The target is ThiS from Moraxellaceae, a small sulfur carrier protein of thiamine biosynthesis. Its binding site here is a patch of β-strands and adjoining loops, with a hydrophobic center and charged edges. The binder is an 89-residue helical minibinder. All structures and binding changes described are computed, and none is measured in the lab.

Target sequence: MNTYTNVHINGEARQVKSVTLADLIIELGLQDKRLAVELDEMLVPKSKHAETALYENAKIEIIQAVGGG

Starting binder sequence: MSLEERQLDFFERRFSIYLRRGGSFFLSFAIAFSDLHERFPGARVSVDDILDRARRAVRAMPGGGGISPEKLERKLDRFREMYREMFEQ

Co-folded model of the target and the binder:
């Protein structure tokens, strides 16, 4: 039985299995990309991704570096 | 053109790109600042100059990116405070 959390990622509602932001980055296939992440309008540094829990209806914004960074 | 000017131009161009892609002020700033140091390791541009370029980029957005001049100054002040706490330890 799978447990999902309903979140918004870049304005789109999604169901995710991830528990943390770090898990989400992996679930999205972005683990090797330079990116910046906001959770409910608060910037979350990369060093904090693994300790930042996702919760129901979290608003997540992700922006990835351009030019293959 | 000086090295500092090239670094500031690079930052401003990247920040503008991220803003036009719909990034928030802080999100766009963070990733553009990361790009700056990736491209120019050891960059030593003044905080005031970087913030002046960020202000210019936001004001160049259609409708000022929906950010009033007063709100923009608050965001710049908040970043200056955050930068001091993170990078001037």
């Amino acid at each position: 039985m799978n447990t999902y959390t309903n979140v918004h990622i870049n304005g789109e509602a999604r169901q995710v299995k991830s528990v943390t932001l770090a898990d989400l980055i992996i679930e999205l296939g972005l683990q090797d990309k330079r990116l910046a992440v906001e959770l409910d309008e608060m910037l979350v540094p990369k060093s904090k991704h693994a300790e930042t829990a996702l919760y129901e209806n979290a608003k997540i914004e992700i922006i990835q570096a351009v030019g293959g960074g | 053109m000086s090295l500092e000017e090239r670094q500031l131009d690079f930052f401003e161009r990247r920040f503008s790109i991220y803003l036009r892609r719909g990034g928030s002020f802080f999100l766009s700033f963070a990733i553009a600042f990361s790009d700056l140091h990736e491209r120019f390791p050891g960059a030593r541009v003044s905080v005031d100059d970087i913030l002046d370029r960020a202000r210019r980029a936001v004001r160049a957005m259609p409708g000022g990116g929906g950010i009033s001049p007063e709100k923009l100054e608050r965001k710049l002040d908040r970043f200056r405070e955050m930068y001091r706490e993170m990078f001037e330890q």

In the starting model, the binder's helix 2 lies across the strands. Its L27 rests against target A36, V37, E38, E61 and I63, its I31 against target L35, A36, I63 and A65, and its A30 against target L43. Farther along, binder S34, D35 and E38 gather around target R34. From helix 1, binder R14 and Y18 hydrogen bond to the backbone of target V66. Mutated positions always belong to the binder, and each variant is built on, and compared with, the best design so far.

The first variant changes L to F at position 19, I to L at position 31 and E to R at position 38. Predicted binding is weaker. The model cannot place this binder reliably, so its new contacts are unknown. Leucine moves the branch point of a side chain that fitted the hydrophobic center, and arginine puts a positive charge beside target R34. Either could be costly, as could the change at position 19, although it had no regular target contact.

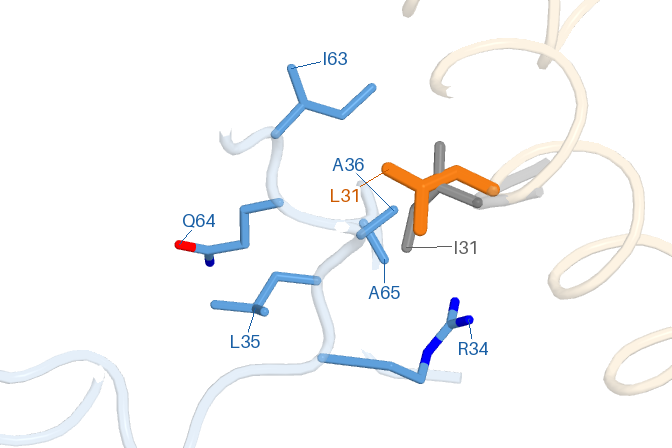
I to L at position 31 near target L35, A36, I63 and A65, with the old side chain gray, the new one orange and target residues blue. Dashes in these pictures mark polar contacts in a single prediction; the discussion ignores those that don't recur across predictions.

A variant with R to N at position 14 and F to K at position 26 also scores below the starting design. Its placement is uncertain. Asparagine may be too short to reach the backbone of target V66, while lysine replaces a helix 2 ring that only grazed target E38. Their effects cannot be separated.

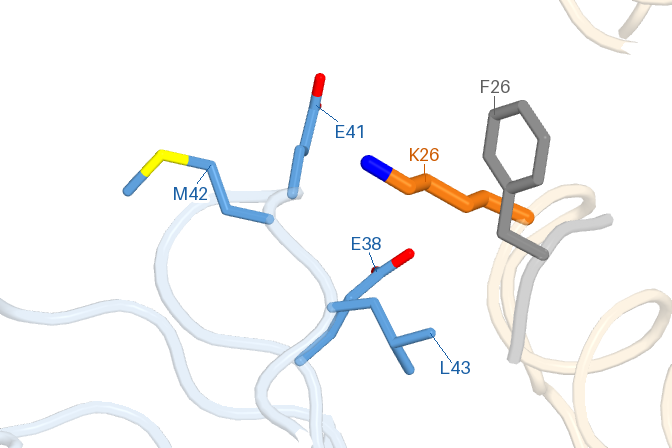
F to K at position 26, with target E38, E41, M42 and L43.

Changing G to A at position 23 leaves predicted binding essentially unchanged. This loop residue brushes target I63 both before and after, so the extra methyl group seems to be tolerated without adding anything. Glycine stays.

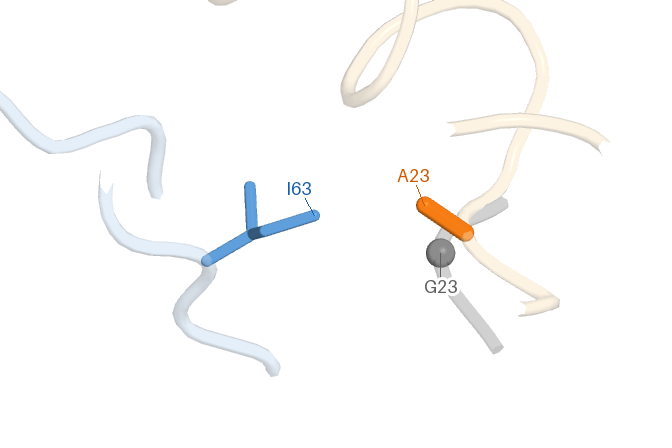
G to A at position 23, with target I63.

With Y to F at position 18, the binder is predicted to bind worse. The tyrosine lay against target I63, A65 and V66 and hydrogen bonded to the V66 backbone. Phenylalanine keeps the ring but lacks the hydroxyl, and the model no longer settles on a binding mode. Since nothing else changes, the hydroxyl probably helps fix helix 1 against this loop.

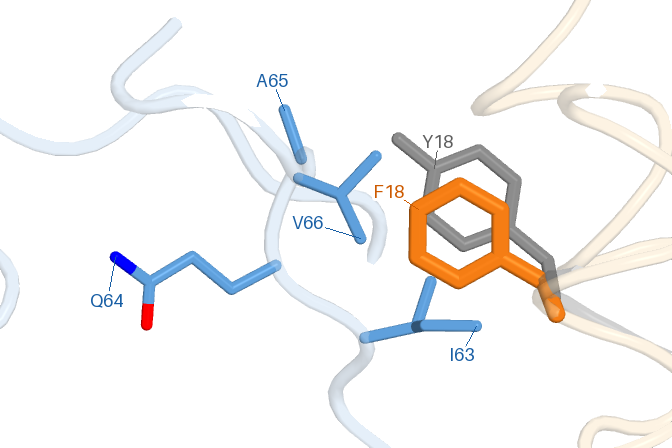
Y to F at position 18, overlaid on the earlier design's pose, with target I63, Q64, A65 and V66.

Mutating F to S at position 79 brings a large predicted gain. Neither residue at this helix 4 position makes consistent contact with the target, so the contacts do not explain it. Removing a bulky ring might let the binder's helices settle differently. This variant becomes the best design so far.

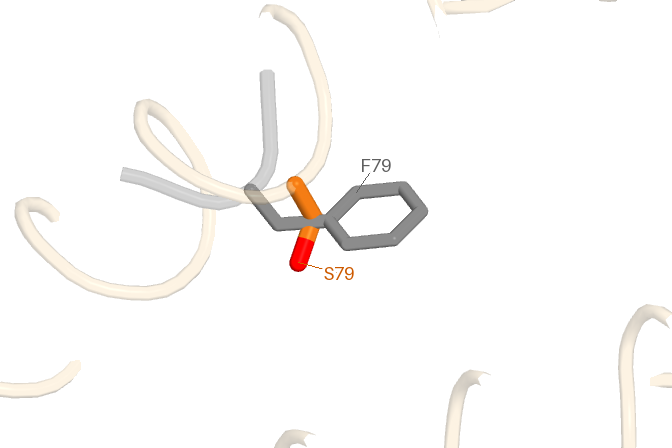
F to S at position 79, with no target residue close enough to be shown.

The next variant combines S to L at position 24, I to T at position 31 and E to D at position 38, and it scores far below the best design so far. No dependable complex emerges. Leucine cannot make the hydrogen bond from binder S24 to target E38, and threonine brings a hydroxyl into the hydrophobic center. Aspartate shortens a side chain that, in the best design so far, forms a salt bridge with target R34. Any of these may contribute.

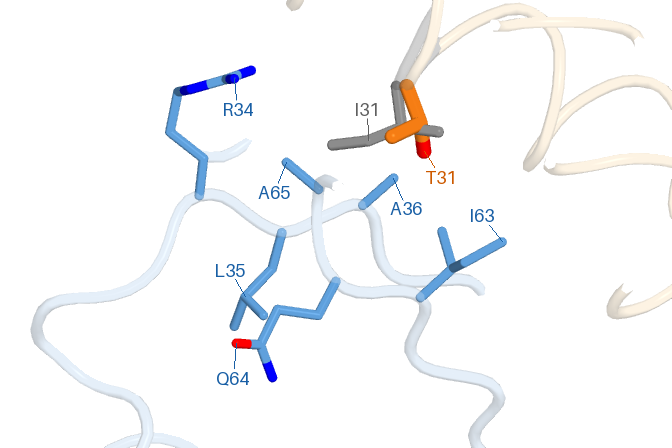
I to T at position 31, overlaid on the earlier design's pose, with target L35, A36, I63 and A65.

With S to R at position 24, E to Y at position 38 and Y to M at position 83, predicted binding is much weaker. The new arginine forms a salt bridge with target E38 and reaches target E41 and E61. However, tyrosine at position 38, while touching target R34 and G69, gives up the salt bridge to R34, and position 83 loses its light contact with target L43. An attractive new charge pair does not guarantee a better interface overall.

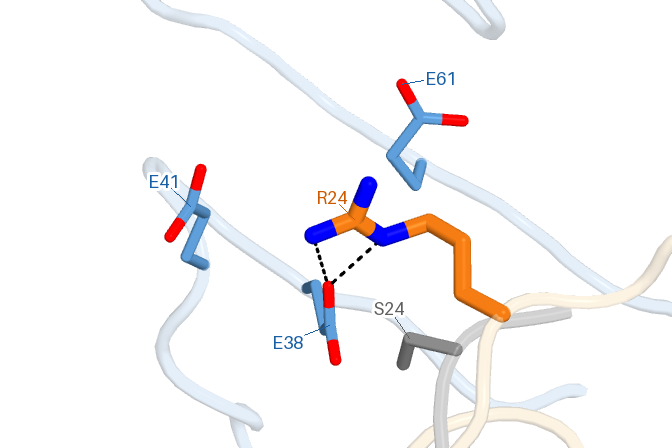
S to R at position 24, with target E38, E41 and E61.

Changing F to L at position 26, R to Y at position 78 and M to F at position 86 gives a predicted gain. Binder L26 skims target E41 as well as E38 and L43, Y78 comes just within reach of target L43, and F86 has no regular contact in this model. Elsewhere, binder R14 trades side-chain packing for a backbone hydrogen bond to target V66, and binder M82 draws away from target L43. These small shifts single out no one mutation, and all three are carried forward.

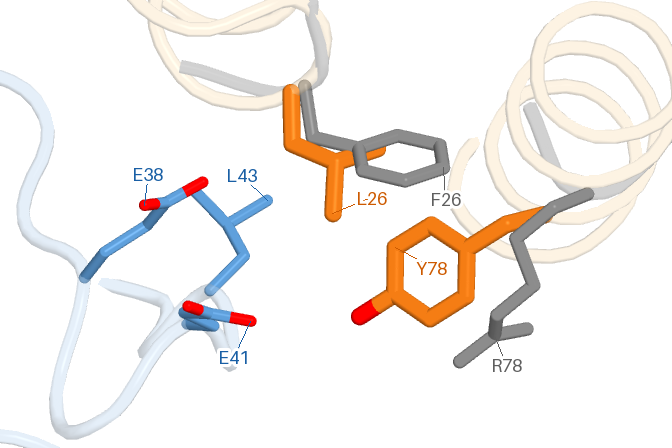
F to L at position 26 and R to Y at position 78, with target E38, E41 and L43.

A variant with L to V at position 27 scores below the best design so far. Valine still sits against target A36, V37, E38 and I63, but no longer reaches E61. Binder R14 and I31 pick up packing against target V66 and A36, respectively, which apparently does not compensate.

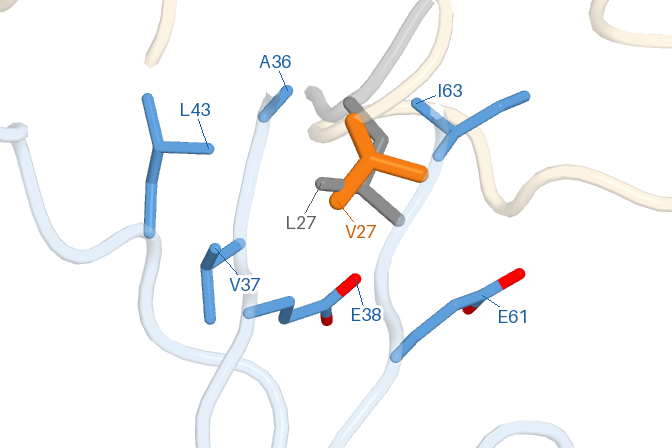
L to V at position 27, with target A36, V37, E38, E61 and I63.

When L to V at position 27 is paired with R to E at position 44, predicted binding is stronger. This time valine keeps all of leucine's partners, including target E61. Binder L26 settles against target E38, and binder I31 against target R34 and A36. Because valine alone was a predicted loss, the difference points to position 44, yet neither residue in that loop position holds a contact with the target. The charge reversal may act indirectly, through the binder's fold or its overall charge. Both mutations enter the best design so far.

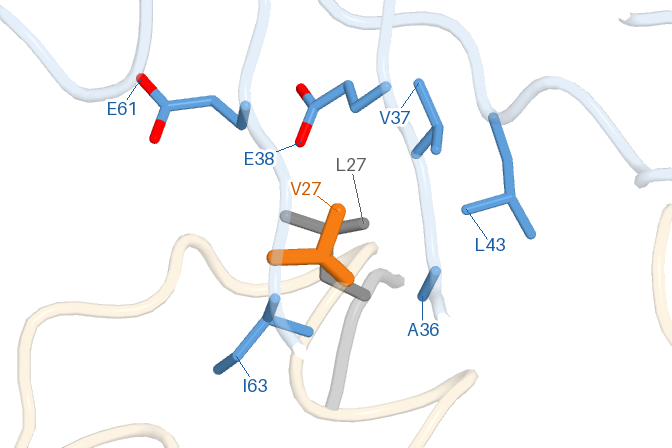
L to V at position 27, with target A36, V37, E38, L43, E61 and I63.

Combining V to I at position 27 with K to Y at position 75 produces a large predicted loss. The binder's position becomes uncertain. Isoleucine adds a carbon at the center of the interface, although the equally large leucine fitted there earlier. Tyrosine cannot reproduce the salt bridge between binder K75, on helix 4, and target E41.

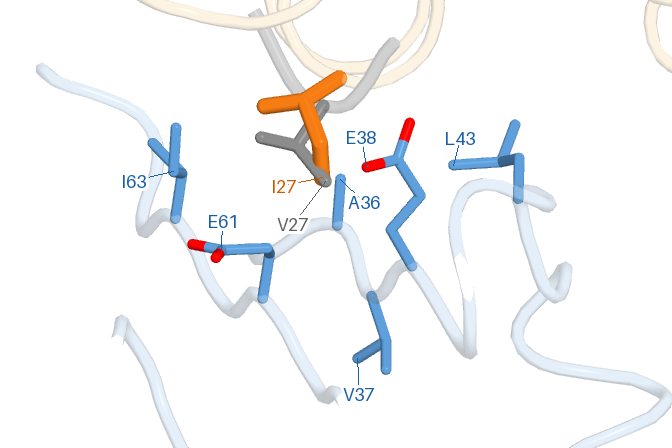
V to I at position 27, with target A36, V37, E38, E61 and I63.

With only K to L at position 75, the binder is predicted to bind far worse. The salt bridge to target E41 disappears, and leucine finds no lasting contact in its place. Other contacts go too: binder R14 with the backbone of target V66, L26 with target E38, and V27 with target E61. The charge pair therefore seems to steady the wider interface, and its removal could also account for the previous result.

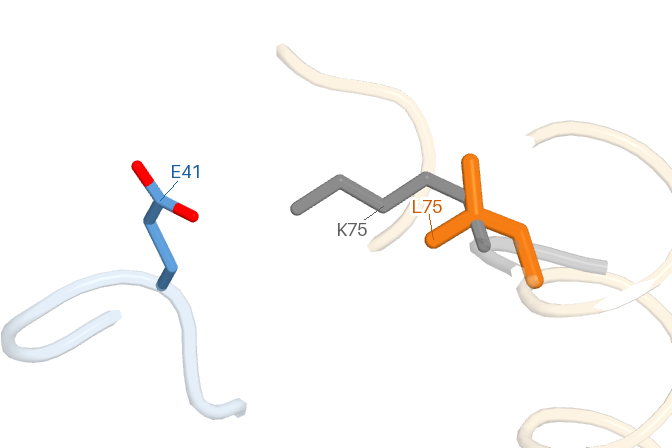
K to L at position 75, with target E41.

Three adjacent mutations, F to L at position 25, L to F at position 26 and V to A at position 27, make predicted binding much weaker. The model gives no trustworthy arrangement. Alanine would cover less of the strands than valine, a plausible cause. But phenylalanine also displaces a leucine seated against target E38 and L43, and position 25, which lacked regular target contact, may support the binder's fold.

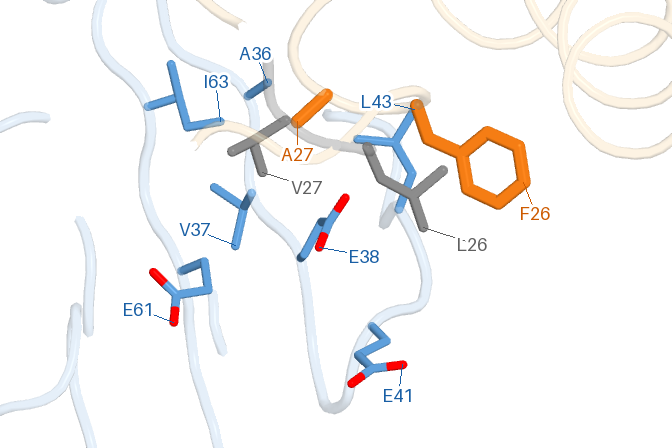
V to A at position 27 and L to F at position 26, with target A36, V37, E38, L43 and I63.

Replacing M with F at position 82 makes no appreciable difference to predicted binding. The methionine's faint contact with target L43 is lost, as is the packing of binder E38 against target R34. Neither seems essential, and methionine is retained.

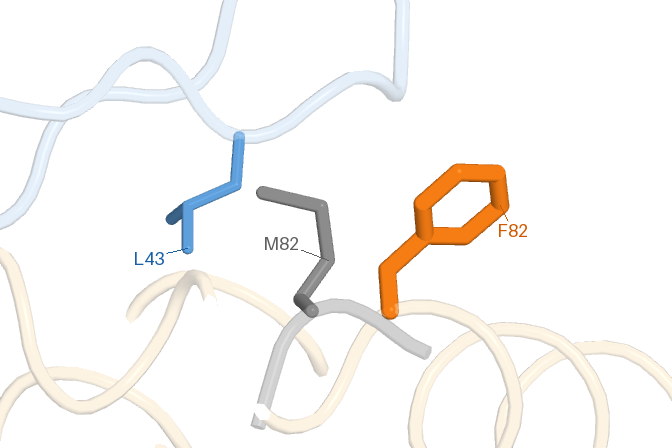
M to F at position 82, with target L43.

The variant with I to F at position 31 and Y to F at position 78 scores far below the best design so far. It cannot be positioned with confidence. A rigid ring may be too large for the space isoleucine fills among target R34, L35, A36, I63 and A65. In the best design so far, binder Y78 also hydrogen bonds to the backbone of target L43, and phenylalanine has no hydroxyl to offer. Either change could be responsible.

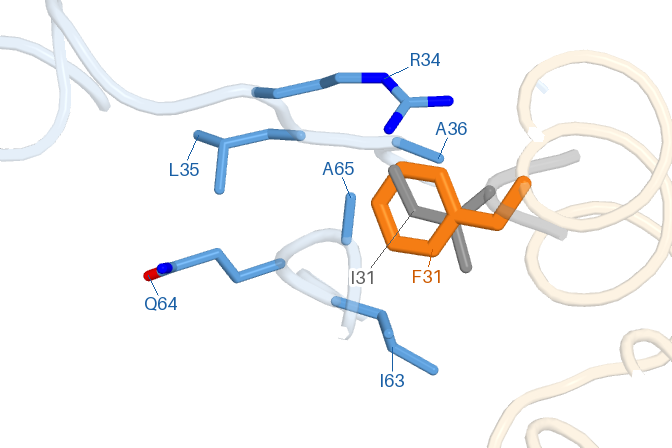
I to F at position 31, with target R34, L35, A36, I63 and A65.

Changing R to Q at position 14 and I to L at position 31 leads to a large predicted loss. Glutamine only brushes target V66, without arginine's hydrogen bond. Leucine keeps target L35, A36, I63 and A65 but loses R34. Binder Y18, L26 and V27 also slip from target I63, E38 and V37, respectively. The interface appears to loosen broadly, though neither mutation can be blamed alone.

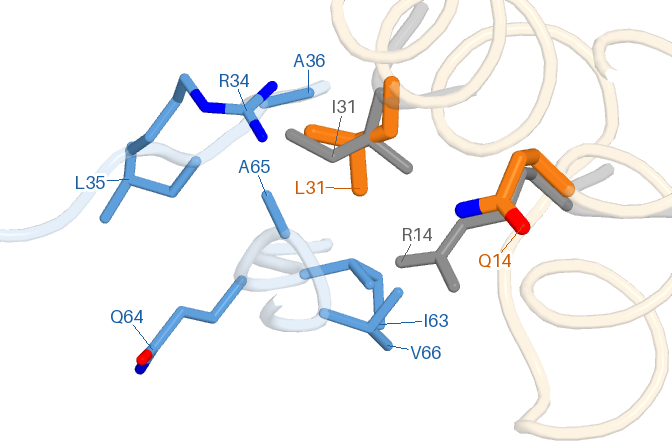
I to L at position 31 and R to Q at position 14, with target R34, L35, A36, I63, A65 and V66.

With V to D at position 27, I to L at position 31 and S to T at position 34, the binder is predicted to bind far worse. Its binding mode is unresolved. Aspartate would bury a negative charge beside target E38 and E61, which is likely unfavorable. The reshaped side chain at position 31, or a disturbed hydrogen bond from position 34 to target R34, could add to the cost.

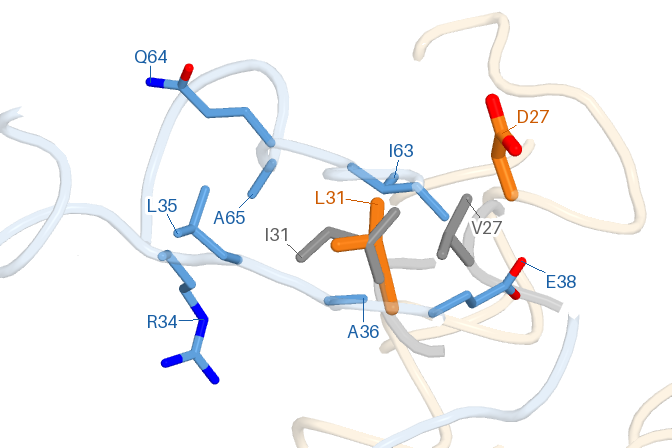
I to L at position 31 and V to D at position 27, with target L35, A36, E38, I63 and A65.

The best design overall carries F to L at position 26, L to V at 27, R to E at 44, R to Y at 78, F to S at 79 and M to F at 86. It scores far above the starting design, and its interface is modelled with confidence.

Final binder sequence: MSLEERQLDFFERRFSIYLRRGGSFLVSFAIAFSDLHERFPGAEVSVDDILDRARRAVRAMPGGGGISPEKLERKLDYSREMYREFFEQ

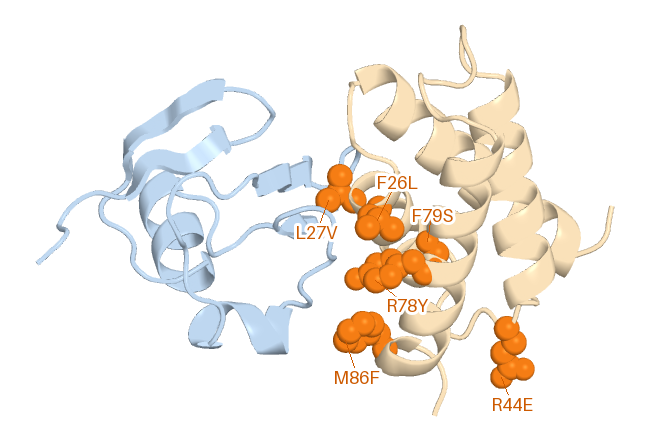
The final complex, with the target pale blue, the binder pale orange and side chains that differ from the start as orange spheres.

For this target, the predictions favor medium-sized aliphatic side chains over the strands around target A36 and I63. Binder position 27 takes leucine, or valine when accompanied by E44. Position 31 appears to suit isoleucine: every variant replacing it is a predicted loss, although each carries other mutations. Binder L26 and A30 cover target L43, and in the final model F86 rests against target P45.

Around this center, the predictions favor well-placed polar groups. The clearest cases are tyrosine at position 18, bonded to the backbone of target V66, and lysine at position 75, paired with target E41. Less directly supported are binder R14 at the V66 backbone, Y78 at the L43 backbone, S24 at target E38, and S34, D35 and E38 around target R34. Away from the interface, they favor serine at position 79 and glutamate at position 44, for reasons the contacts do not reveal. They argue against removing the hydroxyl at position 18 or the charge at position 75 and, more tentatively, against putting charged, polar, very small or aromatic side chains in the hydrophobic center.